# Fitting a helical minibinder to ribosomal protein uS8

A phenylalanine on a lysine-rich loop is the landmark of this site, an aromatic ring among mostly polar neighbours. It belongs to the target, small ribosomal subunit protein uS8 from the Patescibacteria group. Every structure and binding outcome here comes from computation, and none has been measured.

Target sequence: MDTLSNMLNGIKNAGLAGKNQVDFPHSKLKIAVLECLKKEGYITSFKIVTPPQSGSKKSFPMILVQVAYVGDRPKVSGLNRVSKPSRRMYSKSKELKPFRNGFGRFILSTPKGIMSEKDARNEQVGGEVLFKIW

Starting binder: SDDERQGLEVVLRLHEDDLAEYRAYARMYLRRARRGEDPRKNMSLHQMFLGEIEGLEEEIAAVRAKLAQ

Computed backbone of the complex, before any changes:
């Protein structure tokens, strides 16, 4: 399972388990995806933390994600990877339509960055459809 | 298209940079664990990075396959 899928499933599973937070190793792709998820309300927040190590020794930065809830239910109801190793999916900006009539989002990788289908349409860019979330 | 290929090449470069860094940190945490420096914590970090490395290798292979089409 790729690193993006590991993070996305980790967030979904943390919500199903009733956890308030979950962490992952830092990467630029993960941060960009999390900015989209925060903007769309699928997570409450995230921050970059450097775990302590004895003395002044180096530690790899981690992303600490705050899981989002609506009452006692996790905000993330489901997710699916759209582009897979065996089949990459690309969409043009004009072909992007609201997922679930706006009750969910497609998240894309575009030349202008990682963004929702809504923002990709406004920026007039297409890209690889990474996943859908609802 | 040209934009699709350029986007894939950028993503590939980023994944390759991450992979190199993750491998370096995986070795670092293993070395610390074997020296007895908080060995359970550092071995757990080592194992976490091995999982992340496997995922990155899969993504890199998939992006390279797409670029070869």
């Amino acid at each position: 399972m790729d690193t993006l899928s590991n993070m996305l499933n980790g967030i979904k599973n943390a919500g199903l388990a009733g956890k308030n937070q979950v962490d992952f190793p830092h990467s630029k792709l993960k941060i960009a995806v999390l900015e989209c998820l925060k903007k769309e309300g699928y997570i409450t927040s995230f921050k970059i933390v450097t775990p302590p190590q004895s003395g002044s020794k180096k530690s790899f930065p981690m992303i600490l994600v705050q899981v989002a809830y609506v009452g006692d239910r996790p905000k993330v109801s489901g997710l699916n990877r759209v582009s897979k190793p065996s089949r990459r999916m690309y969409s043009k900006s004009k072909e992007l339509k609201p997922f679930r009539n706006g009750f969910g989002r497609f998240i894309l990788s575009t030349p202008k960055g990682i963004m929702s289908e809504k923002d990709a349409r406004n920026e007039q860019v297409g890209g690889e459809v990474l996943f859908k979330i609802w | 298209s040209d934009d699709e290929r350029q986007g894939l090449e950028v993503v590939l470069r980023l994944h390759e940079d991450d992979l190199a860094e993750y491998r370096a940190y995986a070795r670092m945490y293993l070395r610390r664990a074997r020296r007895g420096e908080d060995p359970r914590k550092n071995m757990s970090l080592h194992q976490m990075f091995l999982g992340e490395i496997e995922g990155l290798e899969e993504e890199i292979a998939a992006v390279r396959a797409k670029l070869a089409q």

The binder has 69 residues in two helices joined by a loop. Its first helix runs past target Pro111, Lys28 and the landmark Phe60, while its second passes Pro25 and the target's N-terminus. Each variant carries one substitution and is compared with the baseline, the best design so far.

## 1. p.Glu37Tyr

The p.Glu37Tyr variant shows essentially unchanged predicted binding. Glu37, in the binder's loop, forms a salt bridge with target Lys57, and tyrosine rests against that lysine instead. Binder Arg32 no longer sits near the like charge of Lys57, and binder Leu56 loses touch with target Thr3. Either the changes offset one another or the salt bridge contributes little. The baseline stays.

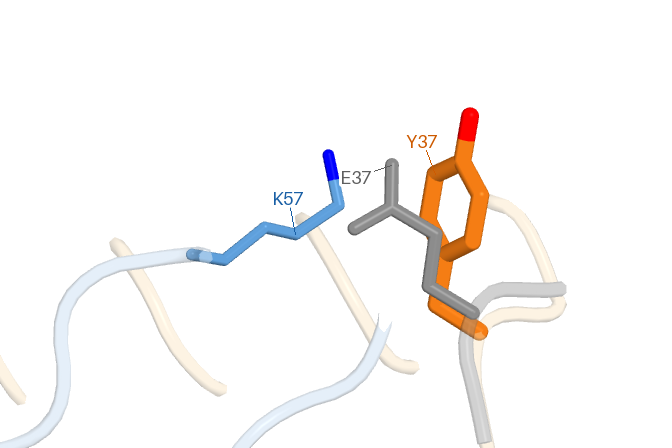
p.Glu37Tyr beside target Lys57, with the old side chain gray, the new one orange and target residues blue. In every panel, a dashed line is a polar contact in that particular model; only those that persist from model to model count as bonds in the text.

## 2. p.Tyr25Leu

Assessed for binding, p.Tyr25Leu is predicted to hold the target less strongly than the baseline. Tyr25, on the binder's first helix, lies against target Ser59 and Phe60. The variant cannot be placed with confidence, so leucine's contacts are unknown. A broad ring may cover this loop better than a short branched chain, but that is tentative. Tyr25 stays.

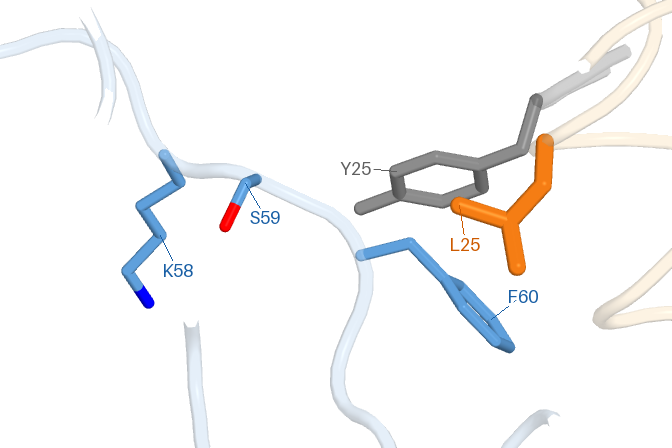
p.Tyr25Leu with target Lys58, Ser59 and Phe60.

## 3. p.Arg32Lys

With p.Arg32Lys, the binder is predicted to be on par with the baseline. Arg32, late in the first helix, hydrogen-bonds to target Gln53 and the Lys58 backbone, and lies against the like-charged Lys57. Lysine keeps only the backbone bond. Binder Lys41 and Asn42 also lose their bonds to target Pro52 and Gln53, so these polar links appear dispensable in this design. Arginine is retained.

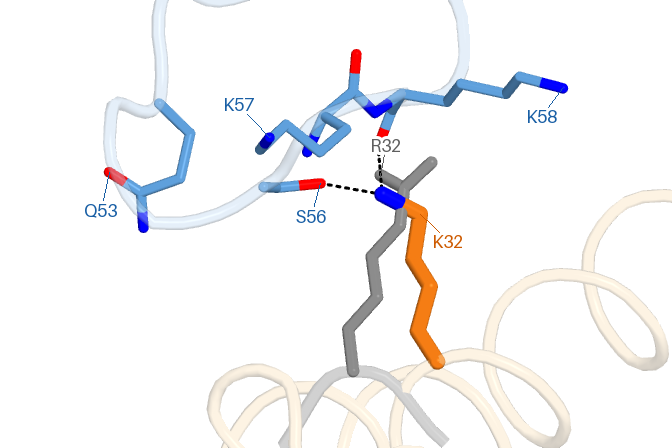
p.Arg32Lys with target Gln53, Ser56, Lys57 and Lys58.

## 4. p.Glu59Asp

p.Glu59Asp renders the binder far more potent at binding the target, as modelled. Glu59, on the second helix, lies against target Asp2, bringing two negative charges together. Aspartate, one methylene shorter, still touches Asp2 without that close approach of charges, and it hydrogen-bonds to both the side chain and backbone of target Thr3. Thr3 is at the start of a helix, where exposed backbone amides often welcome a carboxylate. The shorter reach probably suits this spot, and the variant becomes the baseline.

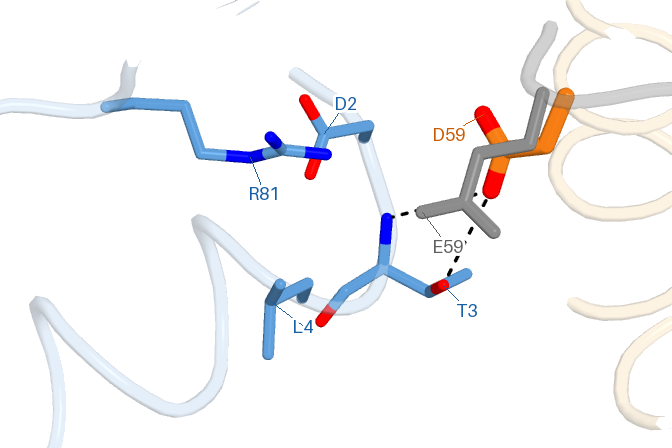
p.Glu59Asp with target Asp2, Thr3, Leu4 and Arg81.

## 5. p.Gly7Phe

The p.Gly7Phe variant keeps its predicted affinity. In the new baseline, Gly7 of the first helix makes a backbone hydrogen bond to target Ser109. Phenylalanine loses it and only grazes Ser109 and Thr110. Binder Asp3 and Gln6 let go of target Gly126 and Pro111 respectively, while binder Met48 picks up target Met62. The binder seems to accommodate the ring by shifting, with no net benefit, and Gly7 stays.

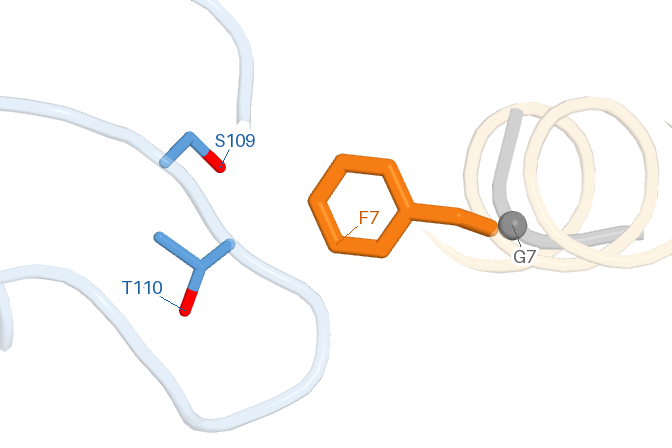
p.Gly7Phe near target Ser109 and Thr110, with the old binder superimposed on the new pose.

## 6. p.Arg32Lys

On the Asp59 baseline, p.Arg32Lys shows poorer predicted binding. Lysine trades arginine's contacts with target Gln53, Lys57 and Lys58 for a hydrogen bond to Ser56. Binder Glu37 loses its salt bridge and, far away, binder Asp59 loses both bonds to target Thr3. New contacts, including binder Tyr22 with target Lys30, apparently do not compensate. The cost may lie in how the whole binder sits, and the substitution is dropped.

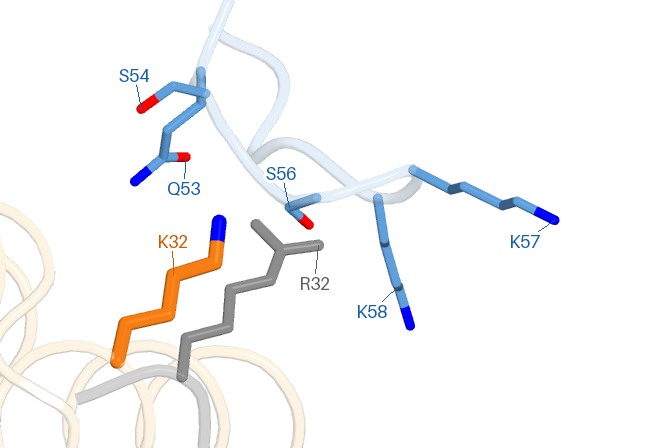
p.Arg32Lys with target Gln53, Ser54, Ser56, Lys57 and Lys58.

## 7. p.Gly55Ile

When p.Gly55Ile is assessed, it is predicted to bind far more strongly than the baseline. Gly55, a turn before Asp59 on the second helix, has no lasting contact with the target. Isoleucine settles against target Asp2 and Thr3, while binder Leu56 gives up its packing on Thr3. The branched side chain plausibly fills an empty space, and replacing glycine may also steady the helix. The baseline now carries Ile55 and Asp59.

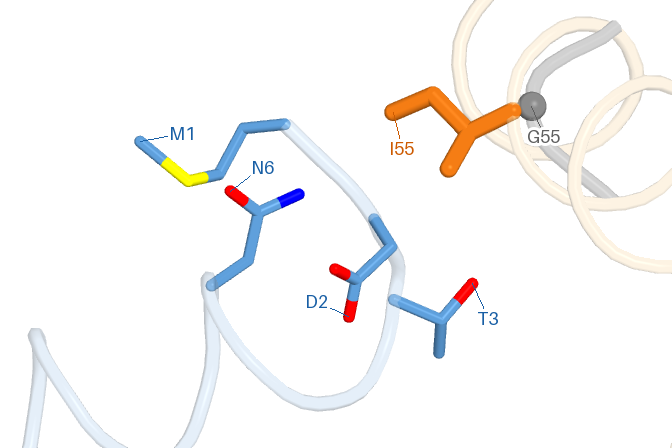
p.Gly55Ile with target Met1, Asp2, Thr3 and Asn6.

## 8. p.Val10Arg

With p.Val10Arg, the binder is expected to be much looser than the baseline. Val10, on the first helix, only brushes target Ser109 and Thr110. Arginine hydrogen-bonds to the backbone of Thr110 and Pro111 and touches Gly113, so the contacts alone do not explain the loss. One possibility is that confining a long, charged side chain here costs more than the bonds repay. Valine stays.

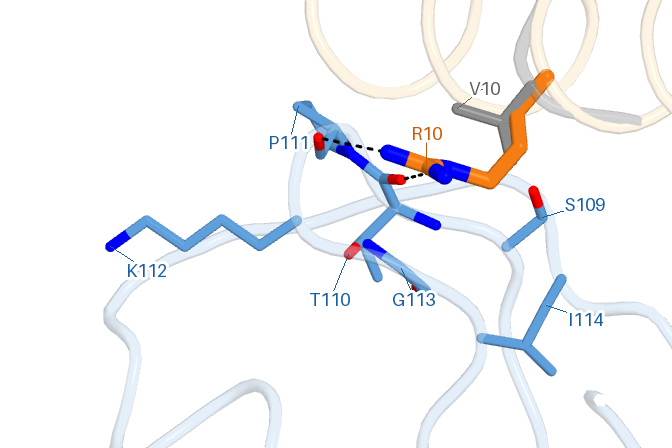
p.Val10Arg alongside the target segment from Ser109 to Ile114.

## 9. p.Asp59Lys

p.Asp59Lys renders the binder less potent in the prediction. Lysine forms a salt bridge with target Asp2, as its charge would suggest, but gives up both of aspartate's hydrogen bonds to target Thr3. Binder Ile55 also loses contact with Asp2. A short side chain fitted against the start of the target helix seems to be worth more than opposite charges, and Asp59 stays.

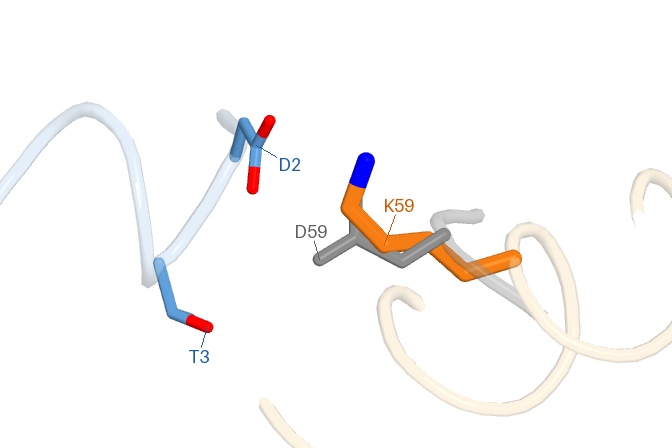
p.Asp59Lys with target Asp2 and Thr3.

## 10. p.Asp3His

The p.Asp3His variant loses predicted affinity. Asp3, at the start of the binder's first helix, touches target Pro111 and Gly126 and hydrogen-bonds to the Gly126 backbone. Histidine keeps all of this and adds target Val125, though binder Glu4 leaves target Gly127. These small changes offer no clear explanation, although aspartate may better stabilize the start of the binder's own helix. It is retained.

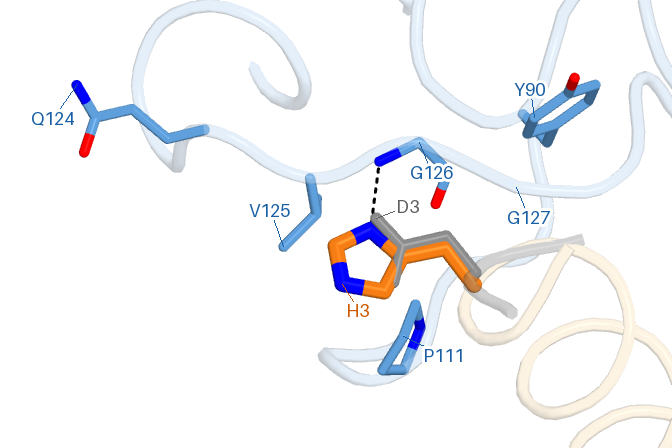
p.Asp3His with target Tyr90, Pro111 and the stretch from Gln124 to Gly127.

## 11. p.Arg32Lys

With Ile55 and Asp59 both present, p.Arg32Lys shows much poorer predicted binding. Either side chain bonds to the backbone of target Lys58, so the local contacts do not account for it. Farther off, binder Glu4 and Leu8 move from target Gly127 and Glu128 to Tyr90, and binder Asp59 loses touch with target Asp2. The same substitution has now been neutral, costly and very costly, which suggests that its effect depends on the rest of the design. Arg32 stays.

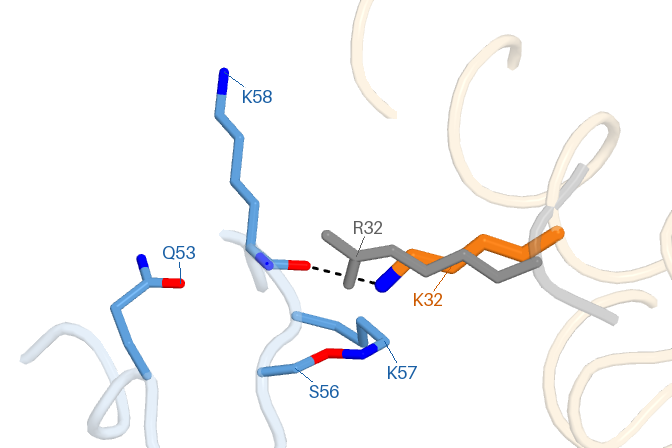
p.Arg32Lys near target Gln53, Ser56, Lys57 and Lys58.

## 12. p.Gln47Arg

The p.Gln47Arg variant is predicted to bind about as strongly as the baseline. Neither glutamine nor arginine makes a lasting contact with the target from this position on the second helix. The added charge presumably remains in solvent, and the baseline is unchanged.

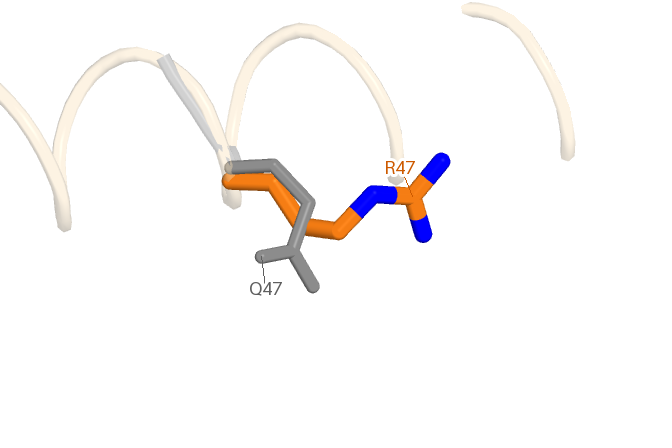
p.Gln47Arg, with no target residue near enough to be drawn.

## 13. p.Tyr29Gln

p.Tyr29Gln gives a binder expected to be much looser than the baseline. Tyr29, on the first helix, lies against target Phe60 and hydrogen-bonds to its backbone. Glutamine loses the bond and only skims Phe60 and Gln53, while binder Glu21 also comes away from Phe60. Tyrosine probably suits this spot because its rigid ring both supplies packing surface and positions a hydroxyl. It stays.

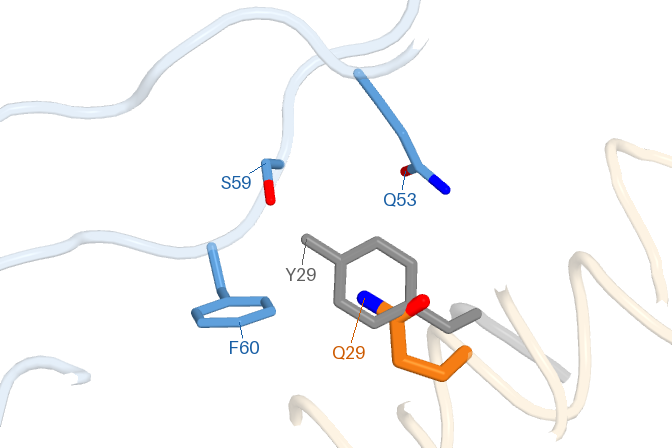
p.Tyr29Gln with target Gln53, Ser59 and Phe60.

## 14. p.Asp17Ala

p.Asp17Ala leaves the modelled binder far less potent. Asp17, midway along the first helix, touches target Lys28 and forms a salt bridge with it. Alanine keeps the contact but cannot pair with the charge, and binder Glu4 also loses target Gly127. The missing salt bridge is the likeliest cause, so this lysine appears to need an acidic partner. Asp17 is retained.

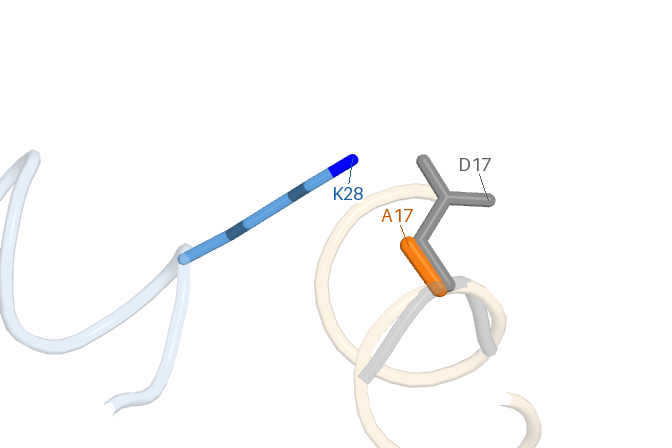
p.Asp17Ala facing target Lys28.

## 15. p.Glu4Leu

The p.Glu4Leu variant loses a great deal of predicted affinity. Glu4, early in the first helix, rests on target Gly127, whereas leucine sits against Tyr90 and Glu128. Target Glu128 in turn loses its contact with binder Leu8 and its salt bridge with binder Lys66. The new hydrophobic contact may displace a better arrangement involving both binder helices. Glu4 stays.

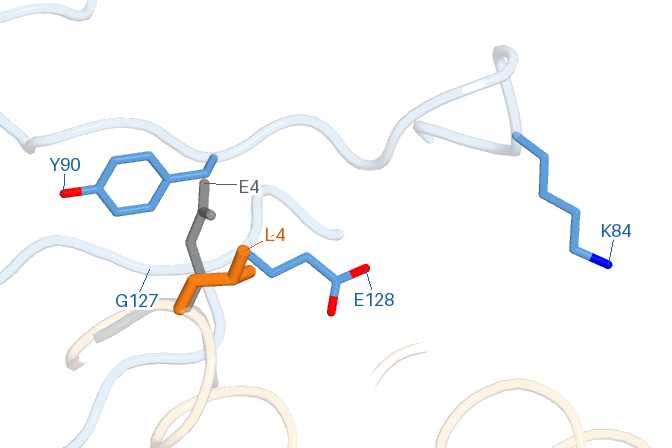
p.Glu4Leu with target Lys84, Tyr90, Gly127 and Glu128.

## 16. p.Leu56Phe

The p.Leu56Phe variant shows much poorer predicted binding. Leu56, on the second helix, only grazes target Thr3, and phenylalanine makes fuller contact with it. However, binder Asp59 loses target Asp2, and binder Glu4 and Leu8 again swap target Gly127 and Glu128 for Tyr90. With Ile55 already against Thr3, a ring may add enough bulk to unseat the binder. Leucine is kept.

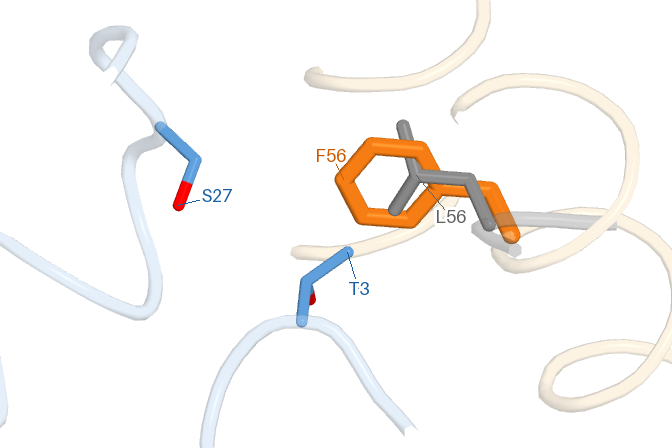
p.Leu56Phe with target Thr3 and Ser27.

## 17. p.Tyr29Glu

Binding for p.Tyr29Glu is computed to be far weaker than for the baseline. Glutamate still lies against target Phe60 but, like glutamine, lacks tyrosine's hydrogen bond to the backbone. Binder Asp18 also stops packing against target Lys28, and the first helix again shifts toward target Tyr90. Both replacements suggest that merely reaching Phe60 is not enough without the ring and its hydroxyl. Tyr29 stays.

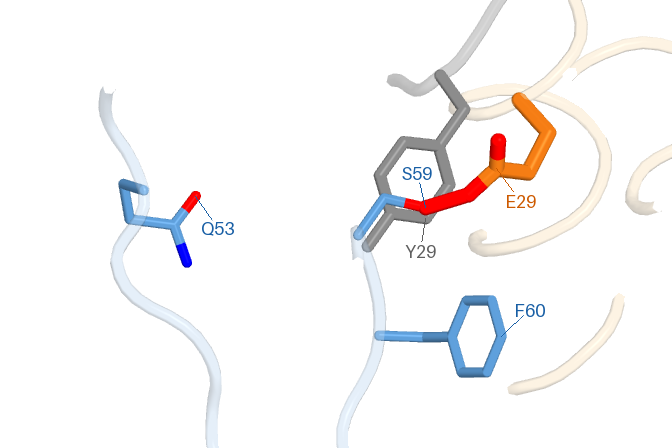
p.Tyr29Glu with target Gln53, Ser59 and Phe60.

## 18. p.Asp59Glu

With the reversion p.Asp59Glu, the binder is predicted to be much looser than the baseline. This time glutamate makes both hydrogen bonds to target Thr3, so those bonds alone cannot explain aspartate's advantage. Its charge again comes close to target Asp2, and target Glu128 loses binder Leu8 and Lys66. The extra methylene probably brings repulsion and a poorer fit. Asp59 is retained.

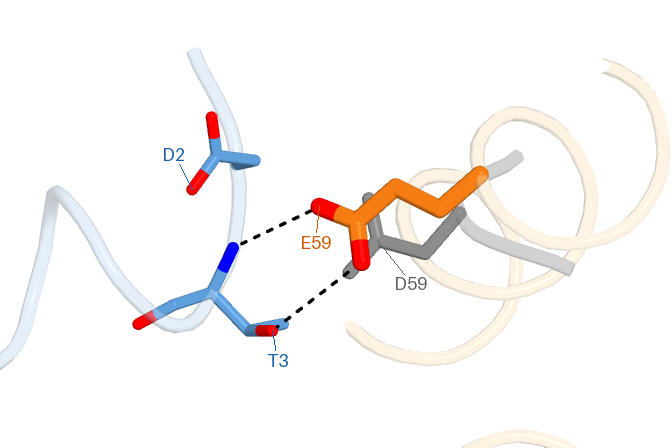
p.Asp59Glu with target Asp2 and Thr3.

## The resulting design

The best design carries p.Gly55Ile and p.Glu59Asp. It is predicted to bind far better than the starting binder, with a confidently modelled interface.

Final binder: SDDERQGLEVVLRLHEDDLAEYRAYARMYLRRARRGEDPRKNMSLHQMFLGEIEILEEDIAAVRAKLAQ

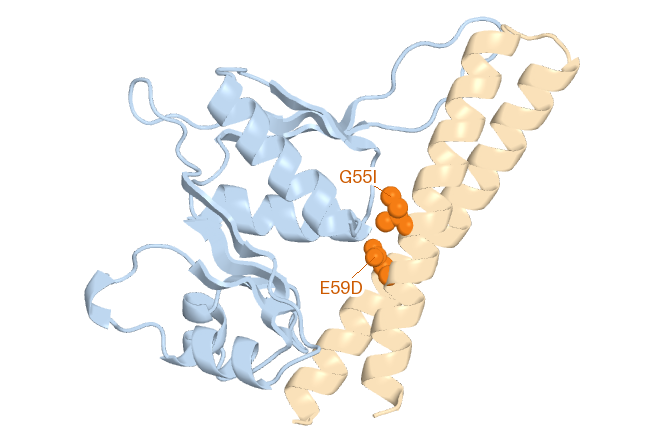
The whole final complex, with the target pale blue, the binder pale orange and the side chains that differ from the start as orange spheres.

## What this target wants

At the target's N-terminus, the predictions favor a close fit: isoleucine at binder position 55 against target Asp2 and Thr3, and aspartate at 59 bonding to Thr3. They disfavor the longer glutamate or lysine at 59 and an aromatic ring at 56.

Around target Phe60, they favor tyrosine at binder position 29 and, less certainly, at 25. Binder Tyr22 and Phe49 complete this aromatic cluster but are untested. Arginine is the safer choice at 32, beside the target's Lys58 backbone, and target Lys28 is best met by an acid at binder position 17.

Near target Pro111 and Gly126 to Glu128, the predictions favor keeping binder Asp3, Glu4 and Val10, and avoiding histidine, leucine and arginine at those respective positions. Several weaker variants lose the contacts of binder Leu8 or Lys66 with target Glu128, so these may be useful signs of a well-seated binder. Binder positions 7, 37 and 47 tolerate the one substitution tried at each. Throughout, an added contact is a poor guide by itself, and the predictions favor side chains that fit while leaving the rest of the interface in place.